# Side-chain preferences at a minibinder interface with a Rap1a domain protein

## The starting design

The starting design is a 65-residue minibinder with three helices and a C-terminal loop, modelled against a Rap1a immunity protein domain-containing protein from Betaproteobacteria. All structures and binding effects described here are computed, and none has been measured.

Target sequence: MPHIHRSHFTWNLLRAAAAALALGLACNAASAMTLREMRALEKSDKKQGENYINYFLVGAMEGALEAHNQAVRNGAKPSICLNGRRLEPHMARSLFDTELKRNVGVYEADMSVQLVIANALTTVYAC

Starting binder sequence: MSPAERRLYRRLQEKREERIAAGGDEKATNARIADAPEDPDAHKKLMEEFAKENGDDPDEAYYRD

Modelled complex:
Amino acid sequence: MPHIHRSHFTWNLLRAAAAALALGLACNAASAMTLREMRALEKSDKKQGENYINYFLVGAMEGALEAHNQAVRNGAKPSICLNGRRLEPHMARSLFDTELKRNVGVYEADMSVQLVIANALTTVYAC
Amino acid sequence: MSPAERRLYRRLQEKREERIAAGGDEKATNARIADAPEDPDAHKKLMEEFAKENGDDPDEAYYRD
Repeated sequence: MPHIHRSHFTWNLLRAAAAALALGLACNAASAMTLREMRALEKSDKKQGENYINYFLVGAMEGALEAHNQAVRNGAKPSICLNGRRLEPHMARSLFDTELKRNVGVYEADMSVQLVIANALTTVYAC
Repeated sequence: MSPAERRLYRRLQEKREERIAAGGDEKATNARIADAPEDPDAHKKLMEEFAKENGDDPDEAYYRD
């Protein structure tokens, strides 16, 4: 005879579902900044805009690495191989800048900053 | 994959092929990029080389409208 209290079970499932949804929405919001928006922010406030963008790039790089690691845990083939390197925060801006400068005219204004840095990681640290 | 992403990856491949046809070494360049954050002079040199190769105006948008 099942003795599981249904209200506790459904409440925990609802909390888990709400947490997963909030995390998914937060991840999408964090990666929503487009190349156009980034440029506008740099122009509107050079000093504070640049600081915000540098911080955002660190989060985008760390988020892309974590998303890759989760995909590998779920069975995907590795596509980022650091080979003993650590991704330090200051590397985010360098990787982003080189990806754009190397591929001038290829990315589109409505593409996300996270897409650019994810592509940089998979190219530069290809397995 | 969205149509925009498919278009992006096609263009990235075309750009890579252009660099190879011009005599570039993609593997060596990727290794330089991986090491560049540790050495500000190396990063600056890479950016200058890319600007020379692509004819970049420093004020030019990196992307298409």

Binder helix 1 lies along the target loop around V106 and Y107 and reaches L115 and N119. Helices 2 and 3 meet the target helix that runs from H90 to R102, with helix 2 also touching T123 to Y125. The binder's tail runs beside target G105 to A109. Each variant is built on the incumbent, the best design so far, and compared with it.

## Helix 1 and the target loop

R11L replaces a helix 1 arginine that rests against target V106 and forms a salt bridge with E108. Predicted binding is weaker. Leucine keeps the V106 contact but cannot pair with E108, which turns to binder R64. That new bridge apparently does not make up for the lost one.

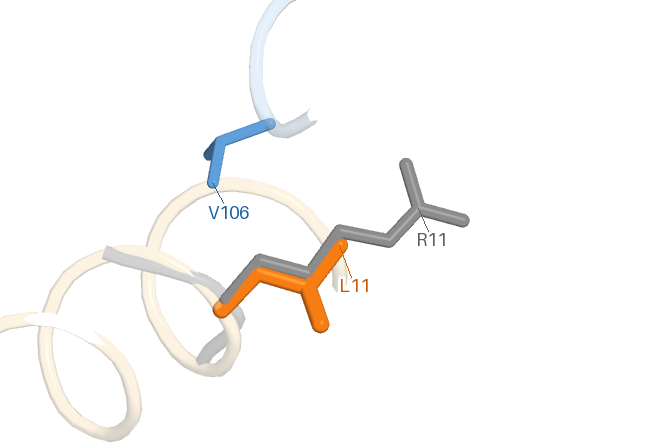
R11L beside target V106, with the old binder laid onto the new pose, the old side chain in gray, the new one in orange and target residues in blue. Only one of the repeated predictions is pictured each time, with dashes for its possible hydrogen bonds; some don't hold up in repeat predictions, and the text doesn't count them.

The next variant combines Y9F, L12T and E26A. In helix 1, Y9 hydrogen-bonds to target N119 and L12 nestles against N103, V106 and Y107, while E26 in helix 2 pairs with target R102. The variant is predicted to bind far more weakly, and it cannot be placed reliably on the target. Losing a hydroxyl, a hydrophobic contact and a charge could each contribute.

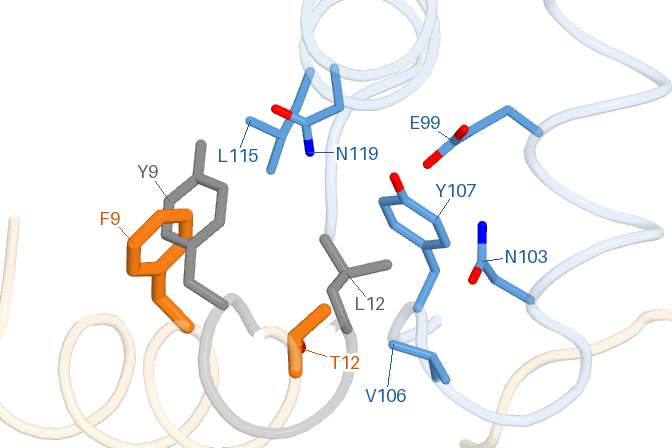
L12T and Y9F laid onto the earlier design's pose, near target N103, V106, Y107 and N119.

R19I alters a helix 1 residue that lies against target R102, despite their like charges, and hydrogen-bonds to the R102 backbone and to N103. This one substitution is predicted to destabilize the complex severely, leaving the binding mode uncertain. Isoleucine is shorter and has no side-chain donor, so arginine's hydrogen bonds probably matter more than its charge repulsion.

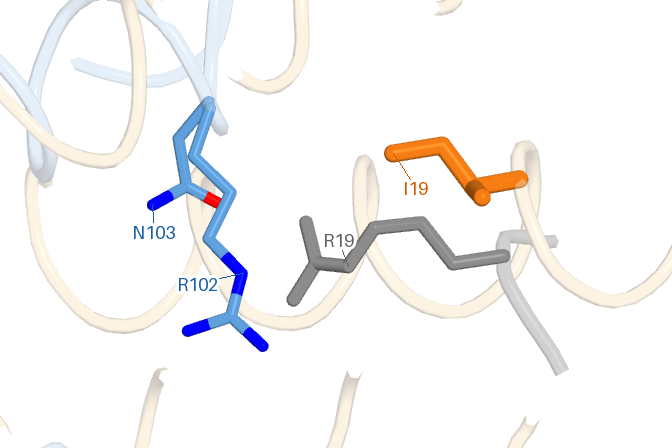
R19I laid onto the earlier design's pose, with target R102 and N103.

## The nonpolar patches and the surroundings of K101

L8F, M47Q and Y63L change separate sites together. L8 in helix 1 sits on target V106, Y107, M111 and L115; M47 in helix 3 lies across target D97, T98 and K101; and Y63 in the tail touches target L35, Y107 and A109. The combination is expected to hurt binding. F8 and L63 keep the same partners, and Q47 trades packing for hydrogen bonds to T98 and K101. Binder Y9 and L12 lose some packing, and R64 loses its backbone bond to A109. The cost cannot be assigned to any one substitution.

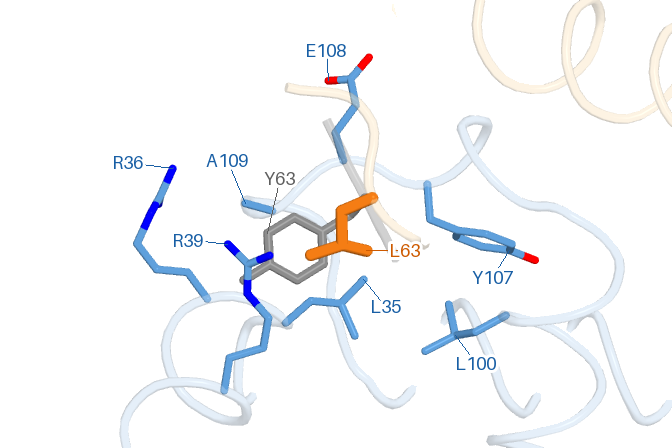
Y63L among target residues including L35, Y107 and A109.

Another variant carries L8A, K15L and N54G. Besides L8 on its hydrophobic patch, these affect K15 in helix 1, which touches target N103 and V106, and N54 in helix 3, which bonds to the K101 backbone and touches V104. Predicted binding is much weaker, and no dependable arrangement emerges. Stripping side chains from both helices at once is a plausible cause.

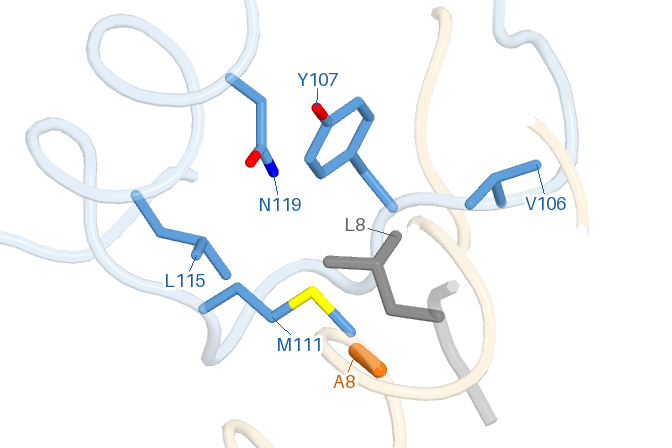
L8A facing target V106, Y107, M111, L115 and N119.

Y62D puts an acid in place of a tail tyrosine that leans on target L100 and K101. Predicted binding is essentially unchanged. Aspartate still touches both, and adds a salt bridge to K101 and a backbone hydrogen bond with G105. These may offset the loss of the ring, but the incumbent stays.

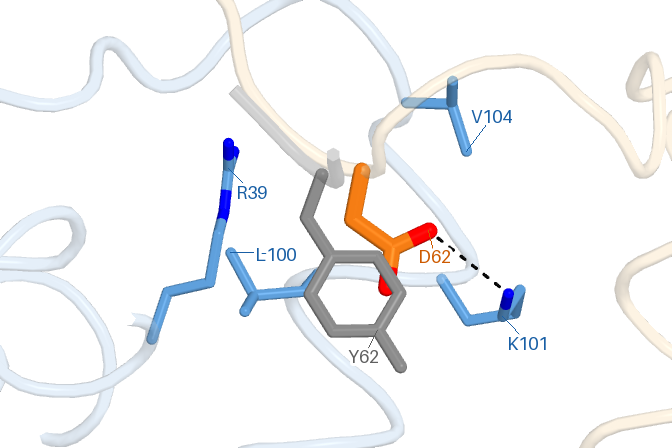
Y62D with target R39, L100, K101 and V104.

M47E introduces an acid where methionine spans target D97, T98 and K101. It is predicted to diminish binding. Glutamate forms a salt bridge with K101 but gives up the packing, and small contacts shift elsewhere. A charge pair seems a poor exchange for nonpolar coverage, particularly with the acidic D97 nearby.

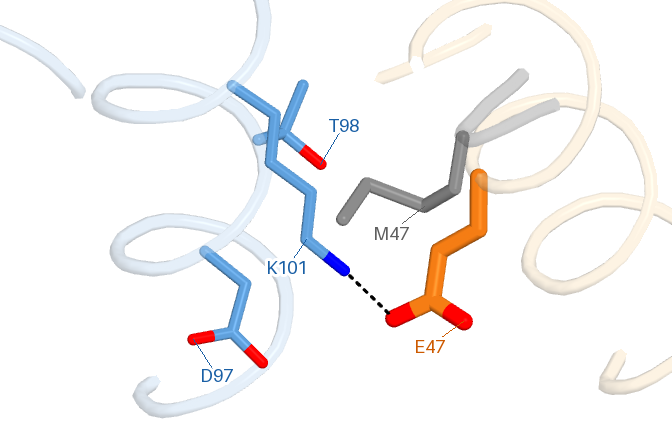
M47E opposite target D97, T98 and K101.

M47Y places an aromatic ring over the same three target residues. This variant is predicted to bind more weakly. Tyrosine reaches D97 and K101 but no longer T98, and new hydrogen bonds from the tail to target R39 and K101 do not compensate. A rigid ring probably follows this surface less well than a flexible chain.

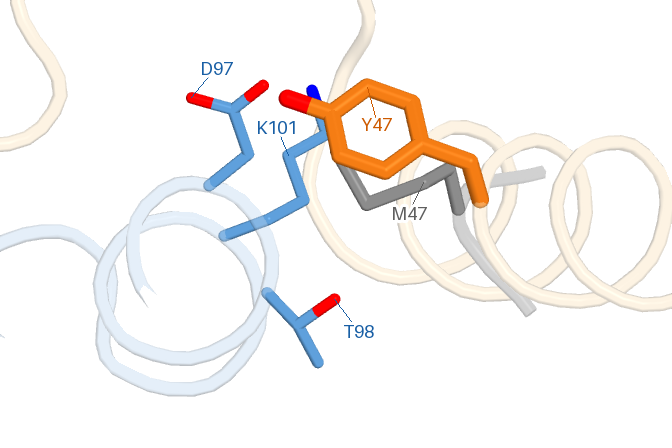
M47Y beside target D97, T98 and K101.

## Helices 2 and 3 along the target's 90–102 helix

E26A, now on its own, removes the helix 2 salt bridge to target R102. The substitution has no clear predicted effect. Alanine makes no lasting contact, binder E38 and Y62 gain hydrogen bonds, and helix 1 loses some packing. The bridge appears dispensable, which suggests that Y9F, L12T or their combination with E26A caused the earlier large loss.

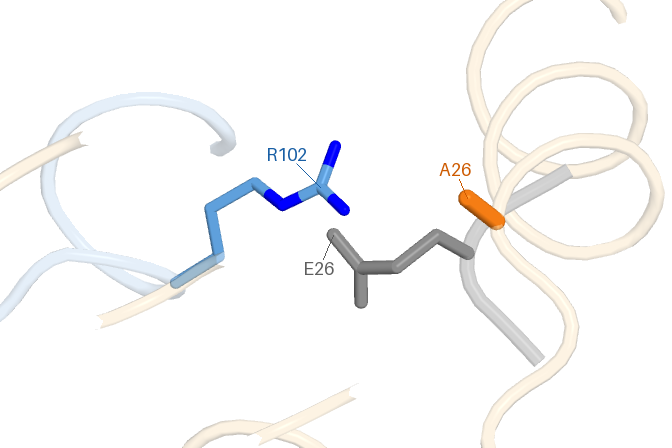
E26A and target R102.

Y9V, N30G and N54S each shorten a hydrogen-bonding residue. Y9 bonds to target N119 and N54 to the K101 backbone, while N30 in helix 2 bonds to R102 and the T123 backbone and rests on T123 and V124. Together they are predicted to destabilize the complex greatly. V9 loses steady contact, G30 and S54 only graze the target, and binder I33 and P37 lose packing. Polar anchors disappear from every helix, which likely explains the size of the drop without singling one out.

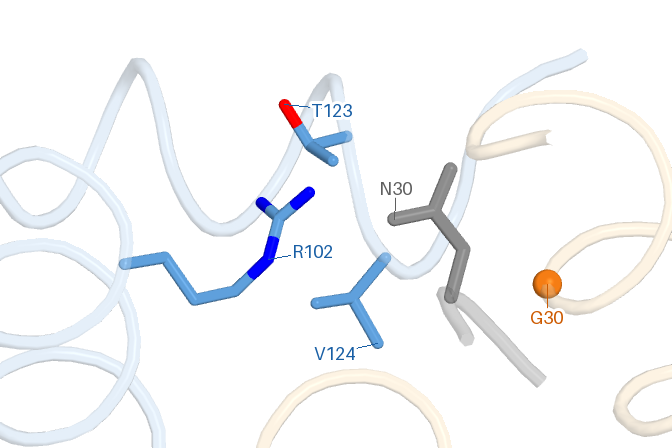
N30G near target R102, T123 and V124.

M47N brings a short amide to the methionine site over target D97, T98 and K101. Predicted binding is weaker. Asparagine only brushes these residues, and binder P37 slips off S94. Taken with glutamate and tyrosine, this suggests that the site needs length, flexibility and nonpolar character together.

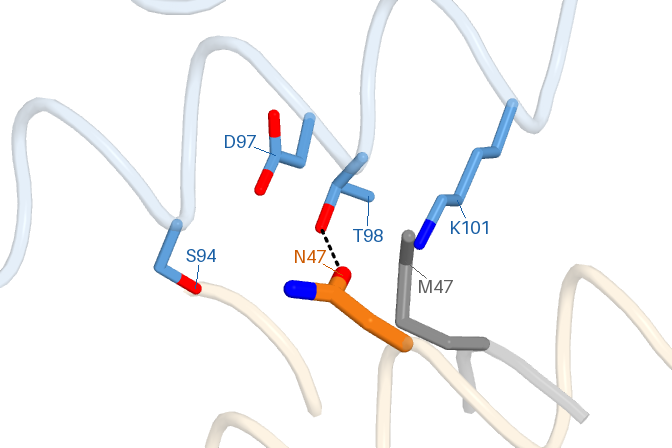
M47N with target S94, D97, T98 and K101.

P37V replaces a helix 2 proline that touches target M91 and S94 and hydrogen-bonds through its backbone to H90. The variant is predicted to bind more tightly and becomes the incumbent. Valine settles against S94 and L95. The neighbouring binder E38 gains a salt bridge to R85 and contact with M91, and H43 moves its hydrogen bond to the S94 backbone. The gain may come both from nonpolar contact with L95 and from a local reseating once the proline ring is gone.

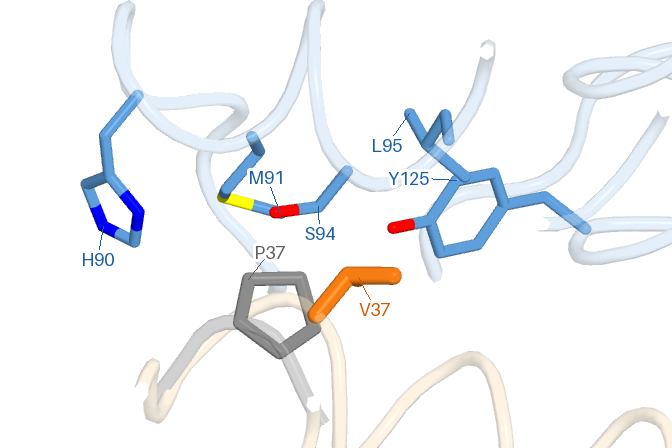
P37V with target H90, M91, S94, L95 and Y125.

On that background, L8F, T29D and E38Y are made together. L8 occupies the target's V106, Y107, M111 and L115 patch; in helix 2, T29 touches R102 and E38 engages R85 and M91. Predicted binding stays about level, so none is carried forward. F8 keeps the patch, D29 pairs with R102, and Y38 exchanges the R85 bridge for contacts with R86, E88 and H90. Binder Y9 lets go of N119 and R7 loses a bridge to E108, so gains and losses may cancel.

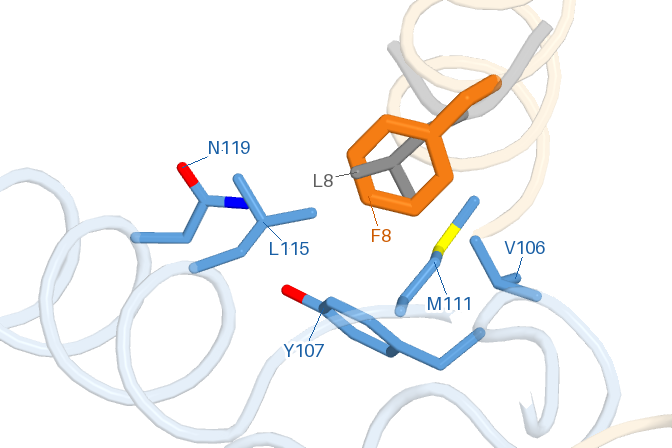
L8F against target V106, Y107, M111, L115 and N119.

## The tail and the polar contacts around it

A61I, Y62H and D65E all fall in the tail. In the incumbent, A61 skims target R39 and D65 pairs with target R36. Y62 contacts L100, K101 and V104, with hydrogen bonds to K101 and the G105 backbone. The set is predicted to boost binding, and all three substitutions enter the incumbent. I61 now meets L100 and bonds through its backbone to R39, H62 keeps only V104, and E65 loses the salt bridge. Binder D56 and D57 engage K101, and K15 bonds to the V104 backbone. Isoleucine may cover L100 while the smaller histidine frees K101 for other partners, but no variant separates these effects.

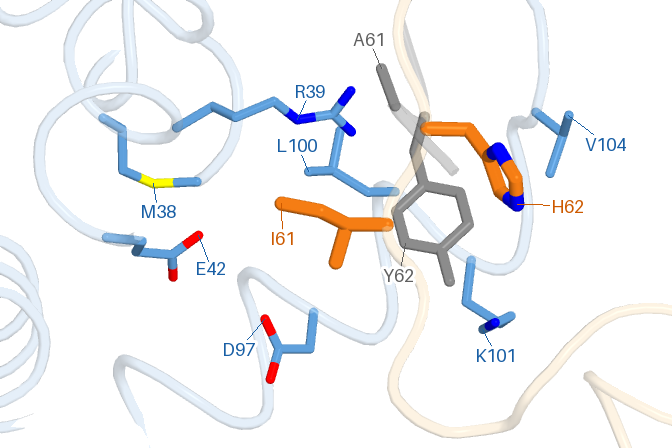
Y62H and A61I among target residues including R39, L100, K101 and V104.

R19S, D35E and D56E affect R19's hydrogen bonds to target R102 and N103, the helix 2 bridge from binder D35 to target R85, and the tail bridge from D56 to K101. The combination is expected to hurt binding. S19 and E35 make no persistent contact, while E56 keeps its bridge and adds V104. Binder R16 steps in to bond with N103, perhaps softening the loss. Given R19I, removing R19 is a likely contributor, though the lost D35 bridge may also count.

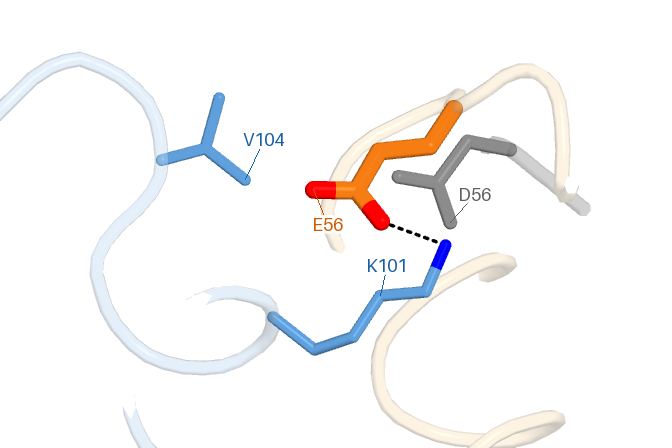
D56E beside target K101 and V104.

H43Q changes a helix 3 histidine that rests on target S94 and hydrogen-bonds to its backbone and to T98. Predicted binding is about the same, and the incumbent is retained. Glutamine reproduces these contacts, although binder P40 loses touch with H90. The position seems to need hydrogen bonding more than a ring.

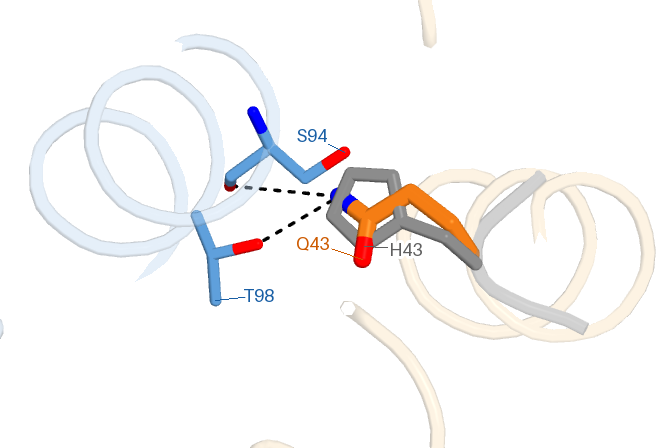
H43Q with target S94 and T98.

## The final design

The best design carries P37V, A61I, Y62H and D65E. Its interface is modelled with confidence, and its predicted binding is far stronger than that of the starting design.

Final binder sequence: MSPAERRLYRRLQEKREERIAAGGDEKATNARIADAVEDPDAHKKLMEEFAKENGDDPDEIHYRE

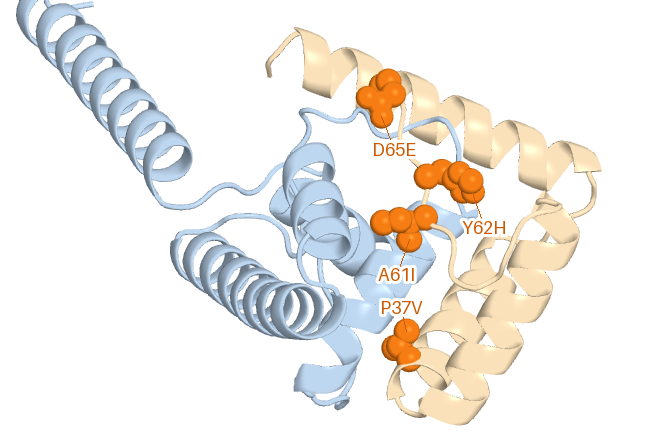
The final complex, with the target in pale blue, the binder in pale orange and the side chains that differ from the start as orange spheres.

## What the target wants from a binder

The predictions favor nonpolar side chains fitted to the target surface: methionine at binder position 47 across D97, T98 and K101, and valine at 37 against S94 and L95. Isoleucine at 61 on L100, histidine at 62 and glutamate at 65 are supported only as a set. Also from combined changes, the predictions favor keeping hydrophobic bulk at 8 and 12 over V106 and Y107.

Among polar contacts, the best-supported are arginine at 19, bonding to target R102 and N103, and arginine at 11, pairing with E108. Binder Y9, N30 and N54 appear worth keeping as a group. There is latitude for alanine at 26, glutamine at 43 and, in the starting tail, aspartate at 62.

The predictions disfavor aliphatic replacements for R11 or R19, charged, short or aromatic residues at 47, and shortening several anchors at once. An added salt bridge is not expected to help by itself when it displaces close packing.